Researcher: The target is an ArnR1-like winged helix-turn-helix domain-containing protein from Parvarchaeum: MGFADSKKSINKLFLRDKPFLLLRTINESTQPVYATLLSKKIDCSYAYIVKLIKIMNKMDLIDFEVRDRKKIINLTQKGKKIFKILYELEH

The starting binder is a nanobody: QVQLQESGGGLVQAGGSLRLSCAASGSLDDNDLVGWYRQAPGKQREFVAISFTGLTIYAGSVKGRFTISRDNAKNTVYLQMNSLEPEDTAVYYCNVLKGSSDYWGQGTQVTVSA

The two are predicted to dock like this:
Amino acid sequence: MGFADSKKSINKLFLRDKPFLLLRTINESTQPVYATLLSKKIDCSYAYIVKLIKIMNKMDLIDFEVRDRKKIINLTQKGKKIFKILYELEH
Amino acid sequence: QVQLQESGGGLVQAGGSLRLSCAASGSLDDNDLVGWYRQAPGKQREFVAISFTGLTIYAGSVKGRFTISRDNAKNTVYLQMNSLEPEDTAVYYCNVLKGSSDYWGQGTQVTVSA
Repeated sequence: MGFADSKKSINKLFLRDKPFLLLRTINESTQPVYATLLSKKIDCSYAYIVKLIKIMNKMDLIDFEVRDRKKIINLTQKGKKIFKILYELEH
Repeated sequence: QVQLQESGGGLVQAGGSLRLSCAASGSLDDNDLVGWYRQAPGKQREFVAISFTGLTIYAGSVKGRFTISRDNAKNTVYLQMNSLEPEDTAVYYCNVLKGSSDYWGQGTQVTVSA
């Protein structure tokens, strides 16, 4: 499934568990979020998480903060707004 | 600082169509999250439609009837509203999230008569 290539594919993806769960995990975390944490919490491959993170960063839904040579993943203002909309629609 | 000006509202019979416009005083680009919200008397403001980076999301009550679009060259956001129902009566607000700055228009009244 190609996230970047189709508006229809992107909409269909956000109706699936994994991308919504990714946004939710970042939004609800009280601790720093790393890609390894997301892979564990969402029960999918690390390779898939890295792919999702790249797409969401290109869409300006997440950004990175470097701390102690590691990348912390945060929601942008756009990411928070999109998460709220998706949550209110059916979650 | 961006200022937003809505236009195109008015009175229309059920089943009719309206096209709302939102002119921005600054430049718009694909990274800007643009959208429409509405507020009926005595109700909370509700999400209608958003667009960013080619993705569009619609409220369930308007999906298939309303279409958001944008013309970045004109710094304008549109909402085409078809098959209007009395329940669509509200003040419609344009919204632009540019970076961390959230801008709102003053609203345009849409009234749909039975």

How does it sit?

Modeller: Every structure and binding change here is computed, with no measurement to confirm it. Numbering is sequential, not an antibody scheme. The site is mostly helical. In CDR1, N31's backbone hydrogen-bonds to target K78, and L33 lies against target K78, K81 and I82. In CDR2, I50 meets target I85, F52 covers target M59, L61 and I82, L55 touches target I10 and M59, and T56's backbone bonds to target N11. Framework F47 rests on target I85 and L89. From CDR3, N95, L97 and D102 converge on target K81.

Researcher: What is the predicted effect of G54T on binding?

Modeller: None. Threonine adds a faint touch on target I10 to glycine's on K7, while binder T56 loses its bond to target N11. The start remains the running best.

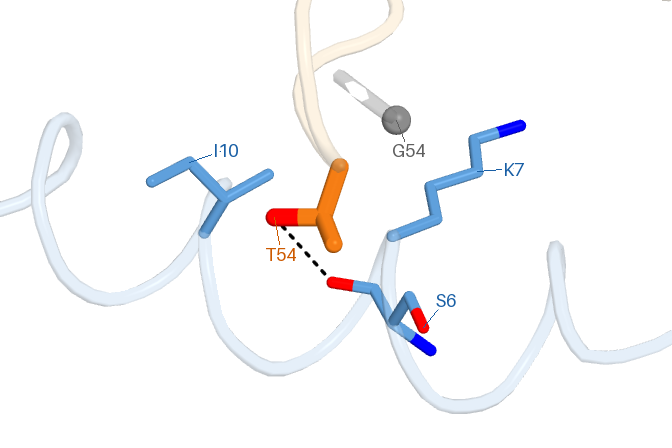
G54T near target K7 and I10, with the old side chain gray, the new orange and target residues blue. Only one of the repeated predictions is pictured each time, with dashes for its possible hydrogen bonds; the text follows the consensus of the predictions, so the two can differ.

Researcher: True or false: N95H/L97V/D102S is predicted to bind less well than the running best.

Modeller: True, far less well, with no reliable pose. It alters N95's hydrogen bond, L97's packing and D102's salt bridge, all involving target K81, so no single change can be blamed.

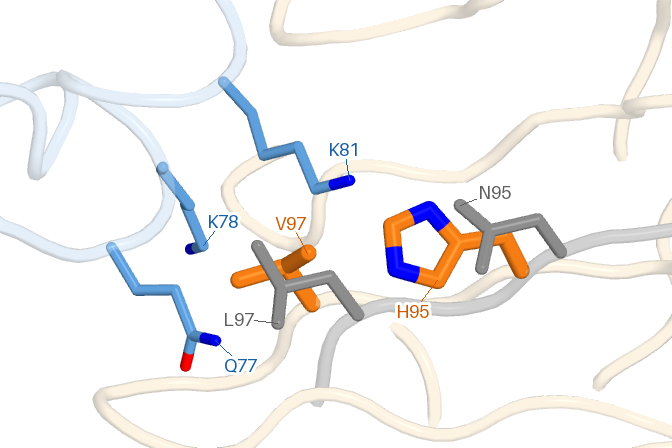
L97V and N95H beside target Q77, K78 and K81.

Researcher: How does D102G alone stack up?

Modeller: Behind, in the prediction. Glycine has no carboxylate to pair with target K81 and makes no lasting contact, suggesting the salt bridge matters.

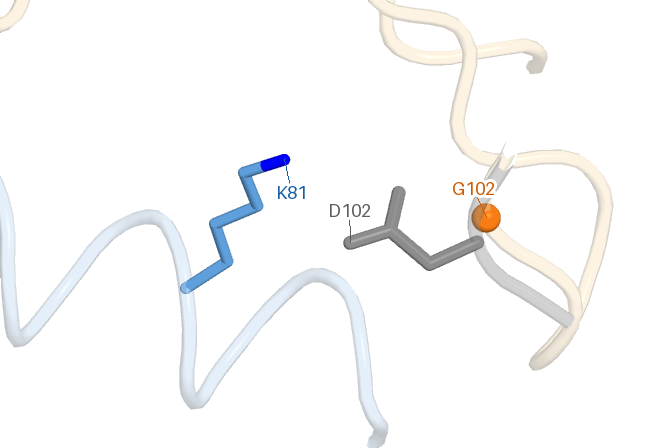
D102G beside target K81.

Researcher: For deciding what to keep, should F52W/T56K/L97H bind worse?

Modeller: Yes, it is expected to. Tryptophan keeps phenylalanine's contacts and adds target K78, but K56 loses the bond to target N11, and H97 leaves target K81. Either loss could contribute.

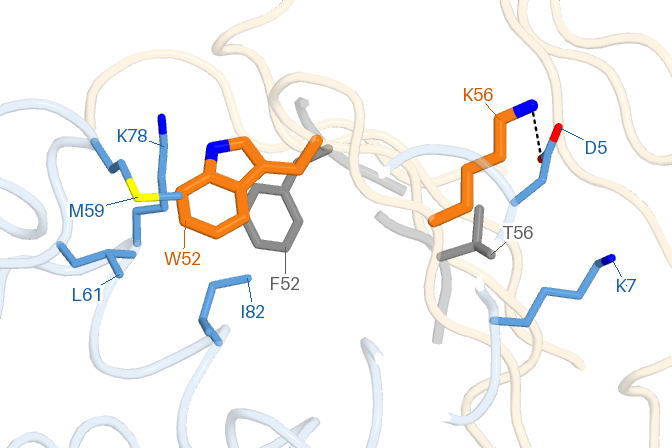
F52W and T56K with target K7, M59, L61, K78 and I82.

Researcher: What is the predicted consequence of L33V/G54W/L55S?

Modeller: Essentially none. V33 gives up target I82, S55 only grazes target I10 and N11, and F52 leaves target L61. Perhaps in compensation, W54 reaches target F3, I50 meets target K81, and T53 bonds to target K78. The changes are not kept.

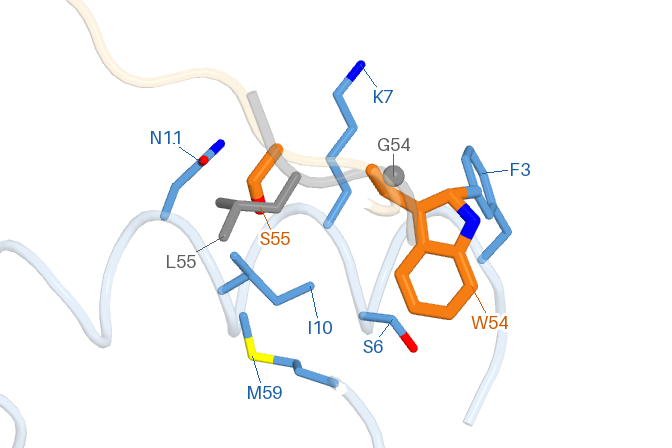
L55S and G54W near target F3, I10, N11 and M59.

Researcher: True or false: T56I/N95S/L97R is predicted to weaken binding.

Modeller: True, greatly, and its placement is uncertain. Serine may be too short to replace N95's bond, and arginine brings positive charge toward target K78 and K81, though T56I could also contribute.

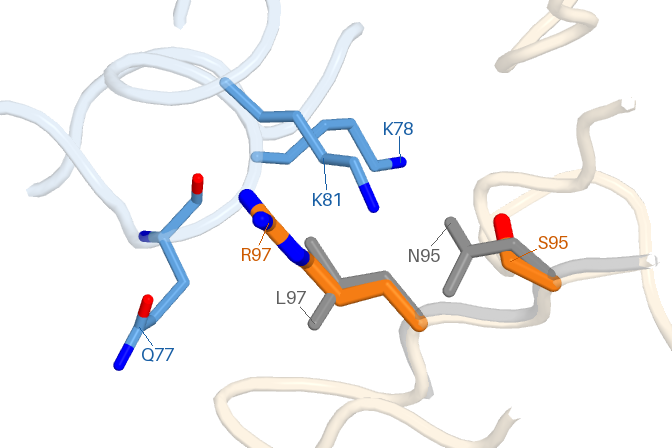
L97R and N95S laid onto the earlier pose, by target Q77, K78 and K81.

Researcher: Where does N95Y stand against the running best?

Modeller: Behind it, as modelled. The hydrogen bond to target K81 disappears, and tyrosine finds no stable partner. The compact amide seems to suit that lysine better.

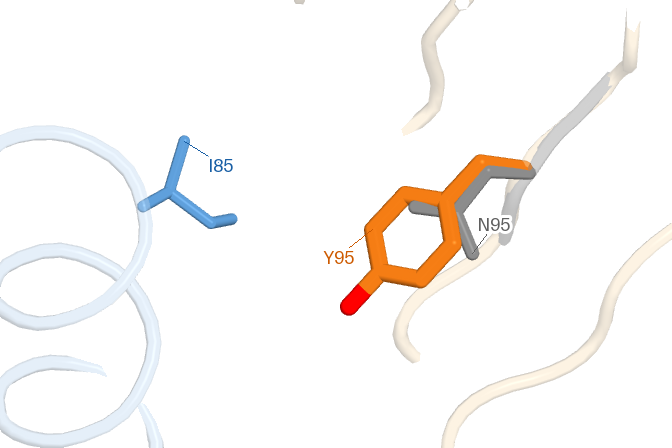
N95Y near target I85, with the old binder laid onto the new pose.

Researcher: Should F52V bind worse?

Modeller: No, it is predicted about level, and is not adopted. Valine trades target M59, L61 and I82 for K78, while binder L55 picks up target I82 and binder I57 meets target I85. Neighbours apparently make up for the missing ring.

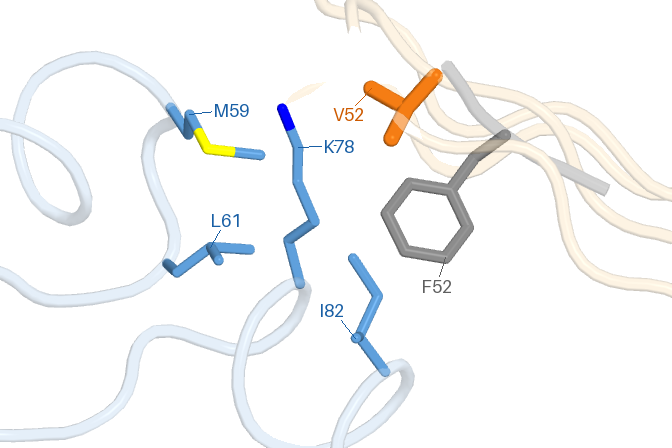
F52V with target M59, L61, K78 and I82.

Researcher: A verdict on I50Y's predicted effect?

Modeller: Decline. Tyrosine stays against target I85 and adds packing and a hydrogen bond with K81, but F52 loses target L61 and T56 loses target N11. The bulky ring may shift CDR2.

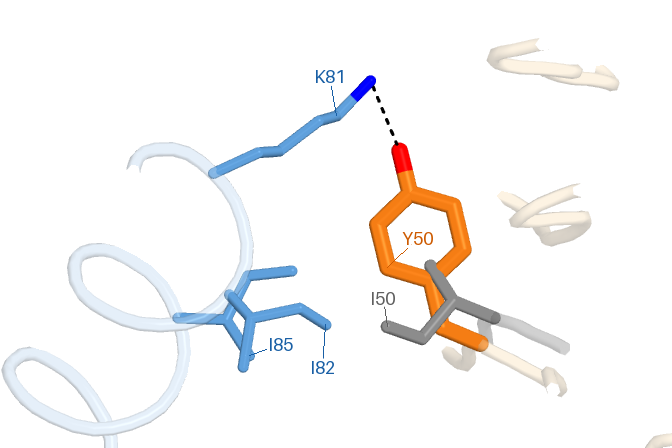
I50Y beside target K81, I82 and I85.

Researcher: True or false: L33S is expected to bind less well.

Modeller: False; about as well. Serine gives up leucine's packing and merely brushes target K81. Binder I50 now meets that lysine, while T56's bond to target N11 goes. Leucine seems dispensable, but the running best stands.

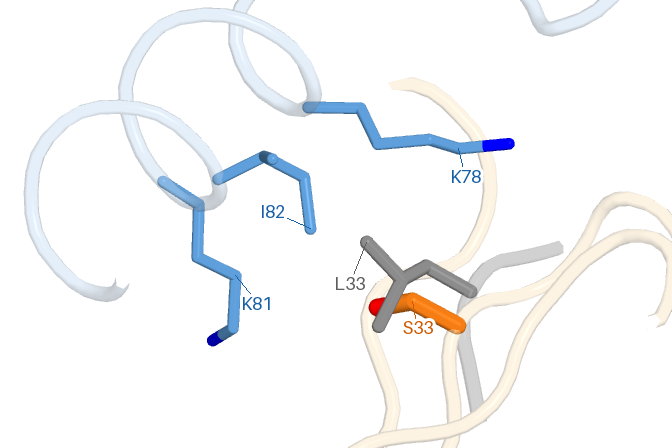
L33S beside target K78, K81 and I82.

Researcher: How does N31W/L33K/F52M compare?

Modeller: Far behind in the prediction, without a dependable pose. K33 would put positive charge beside target K78 and K81, a plausible penalty that cannot be separated from the other changes.

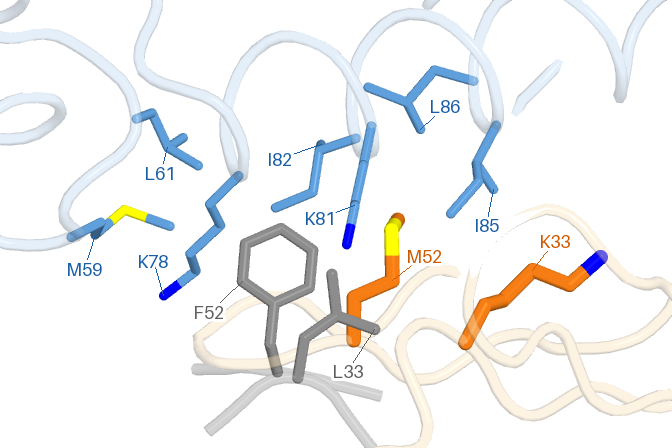
F52M and L33K with target M59, L61, K78, K81 and I82.

Researcher: Should we expect worse binding from L33W/F52E/L55H?

Modeller: Yes, much worse, and no clear binding mode emerges. Glutamate would face the greasy target M59, L61 and I82, tryptophan could crowd position 33, and histidine is more polar than L55. Any might be responsible.

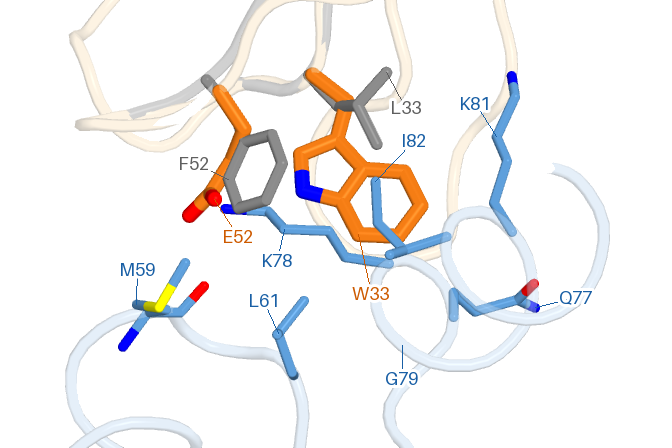
L33W and F52E laid onto the earlier pose, near target M59, L61, K81 and I82.

Researcher: Briefly, what is predicted for L55F/S100T/D102A?

Modeller: Steep decline, with the pose unresolved. Alanine cannot form the salt bridge to target K81, echoing D102G. The larger ring near target I10 and M59, or T100 near target Q77, may add to the cost.

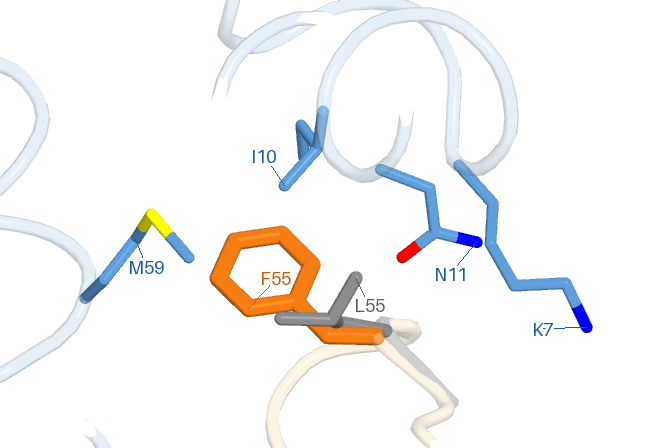
L55F laid onto the earlier pose, by target I10, N11 and M59.

Researcher: True or false: L33M/F52Y/S101G is predicted to bind less well.

Modeller: False; it should bind better, and becomes the running best. M33 keeps leucine's partners. Y52 retains target M59 and L61, trades I82 for K78, and hydrogen-bonds to M59's backbone, something phenylalanine's side chain cannot do. G101 skims target Q77, and G54's backbone now bonds to target N11. The new bonds may explain the gain, but credit belongs to the set.

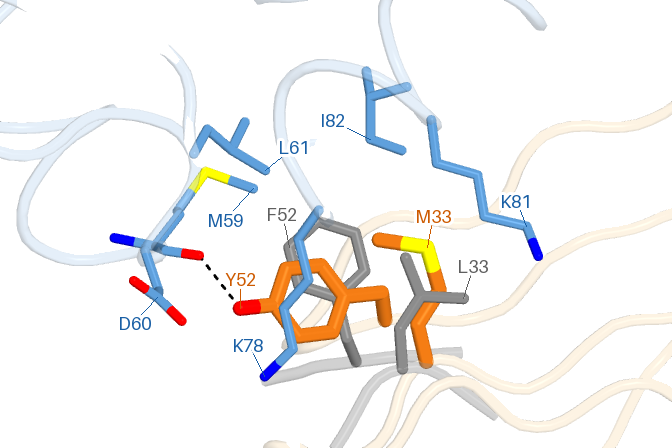
F52Y and L33M with target M59, L61, K78, K81 and I82.

Researcher: How does adding I50S stack up?

Modeller: Ahead, by prediction, so it is carried forward. Serine scarcely reaches target I85, where isoleucine packed, yet binder F47 gains a backbone hydrogen bond to target E88. A smaller side chain may let the framework settle closer, consistent with the earlier cost of tyrosine.

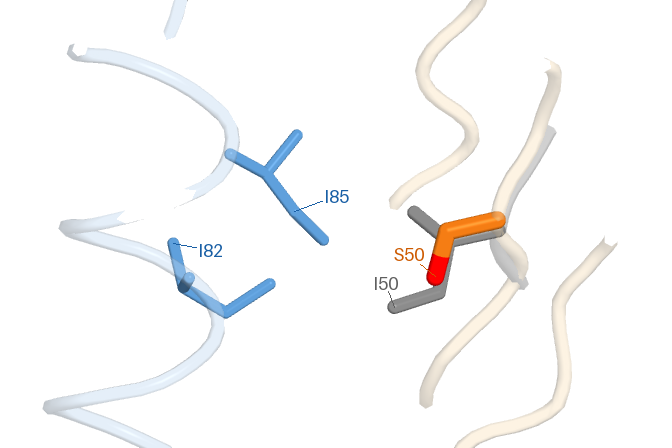
I50S beside target I82 and I85.

Researcher: Should G54Y/L55N/G99I bind worse than this running best?

Modeller: Yes, far worse in the model, with no trustworthy pose. G54 was bonding to target N11, L55 was nestled against target I10, N11, F14 and M59, and G99 was just reaching target K78. Added bulk or lost hydrophobic contact could each hurt.

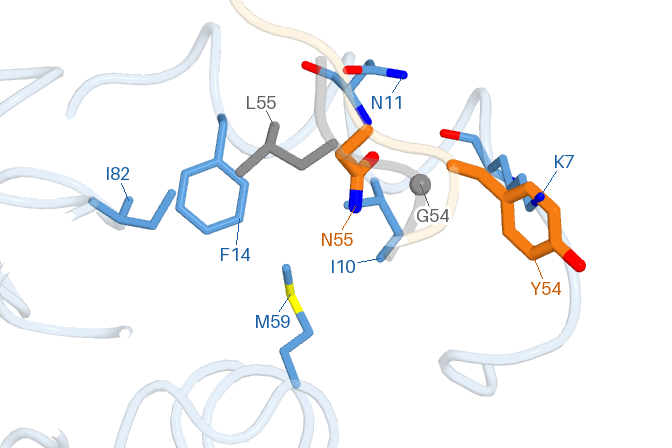
L55N and G54Y laid onto the earlier pose, near target I10, N11, F14 and M59.

Researcher: What is the predicted consequence of Y52L/Y58E/A59S?

Modeller: Sharp decline. Leucine keeps only target K78, losing L61 and both the packing and the bond with M59. Binder F47 and G54 lose their hydrogen bonds, and L55 leaves target M59. Binder positions 58 and 59 still graze target L89, so suspicion falls on Y52L, although this step does not isolate it.

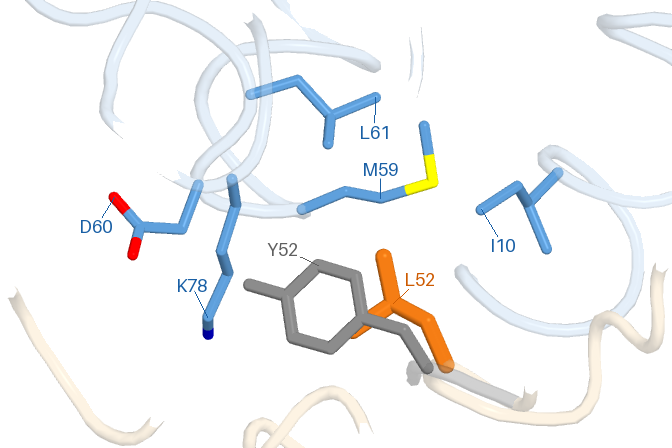
Y52L with target M59, L61 and K78.

Researcher: True or false: S50D is expected to weaken binding.

Modeller: True, severely, and the binder has no settled placement. Serine only brushed target I85. Aspartate probably pays heavily for burying a charge by that hydrophobic residue, so small size alone seems insufficient.

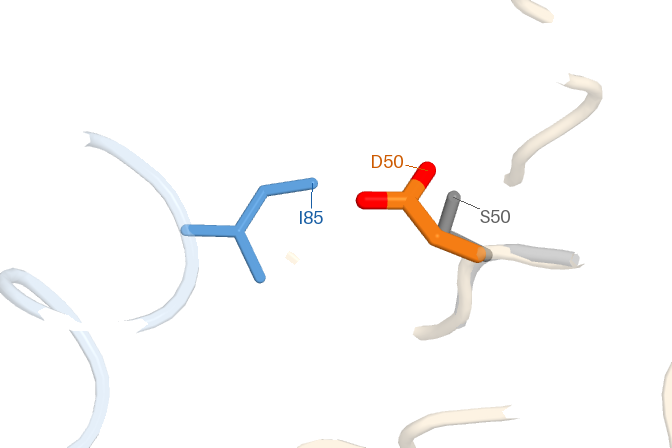
S50D laid onto the earlier pose, beside target I85.

Researcher: Where does L55V stand?

Modeller: Behind, as computed. Valine keeps target I10 and F14 but loses N11 and M59, and binder G54 and T56 both lose their bonds to target N11. Leucine's reach may steady this loop, though serine was tolerated here in an earlier combination.

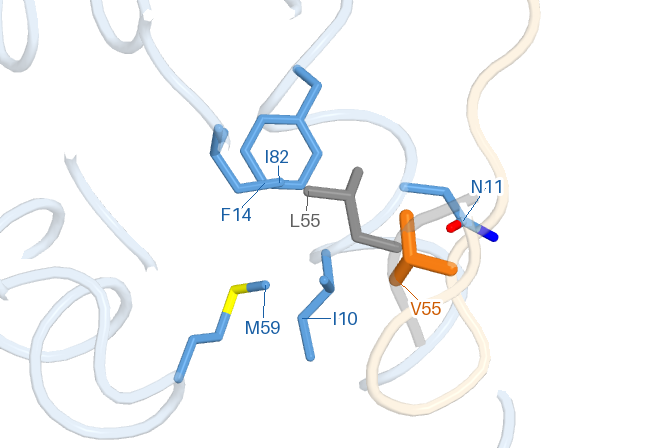
L55V with target I10, N11, F14 and M59.

Researcher: Which design is best overall?

Modeller: The one carrying L33M/I50S/F52Y/S101G: QVQLQESGGGLVQAGGSLRLSCAASGSLDDNDMVGWYRQAPGKQREFVASSYTGLTIYAGSVKGRFTISRDNAKNTVYLQMNSLEPEDTAVYYCNVLKGSGDYWGQGTQVTVSA

It is predicted to bind far better than the start, with moderate confidence in the interface.

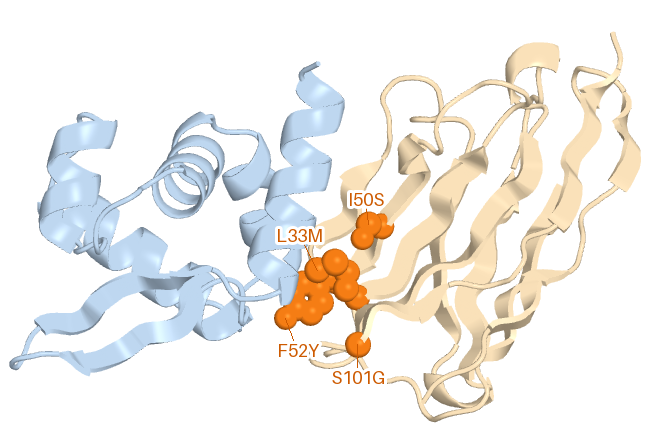
The final complex, target pale blue and binder pale orange, with changed side chains as orange spheres.

Researcher: What does this target want from a binder?

Modeller: The predictions favor an acid at binder position 102 and a compact amide at 95, both engaging target K81, with single-change support for each. They favor leucine at 55 against target I10, F14 and M59, flanked by G54 and T56 bonding through their backbones to target N11. Position 50 does best with small, uncharged serine, while F47 covers target I85 and L89 and bonds to E88.

Tyrosine at 52, bonding to target M59's backbone, and methionine at 33 are favored as part of a combination. L97 lines target K78 and K81 but is never changed alone.

The predictions argue against bulk or negative charge at 50, shortening L55 to valine, and removing target K81's polar partners. More tentatively, they disfavor positive charge beside target K78 and K81.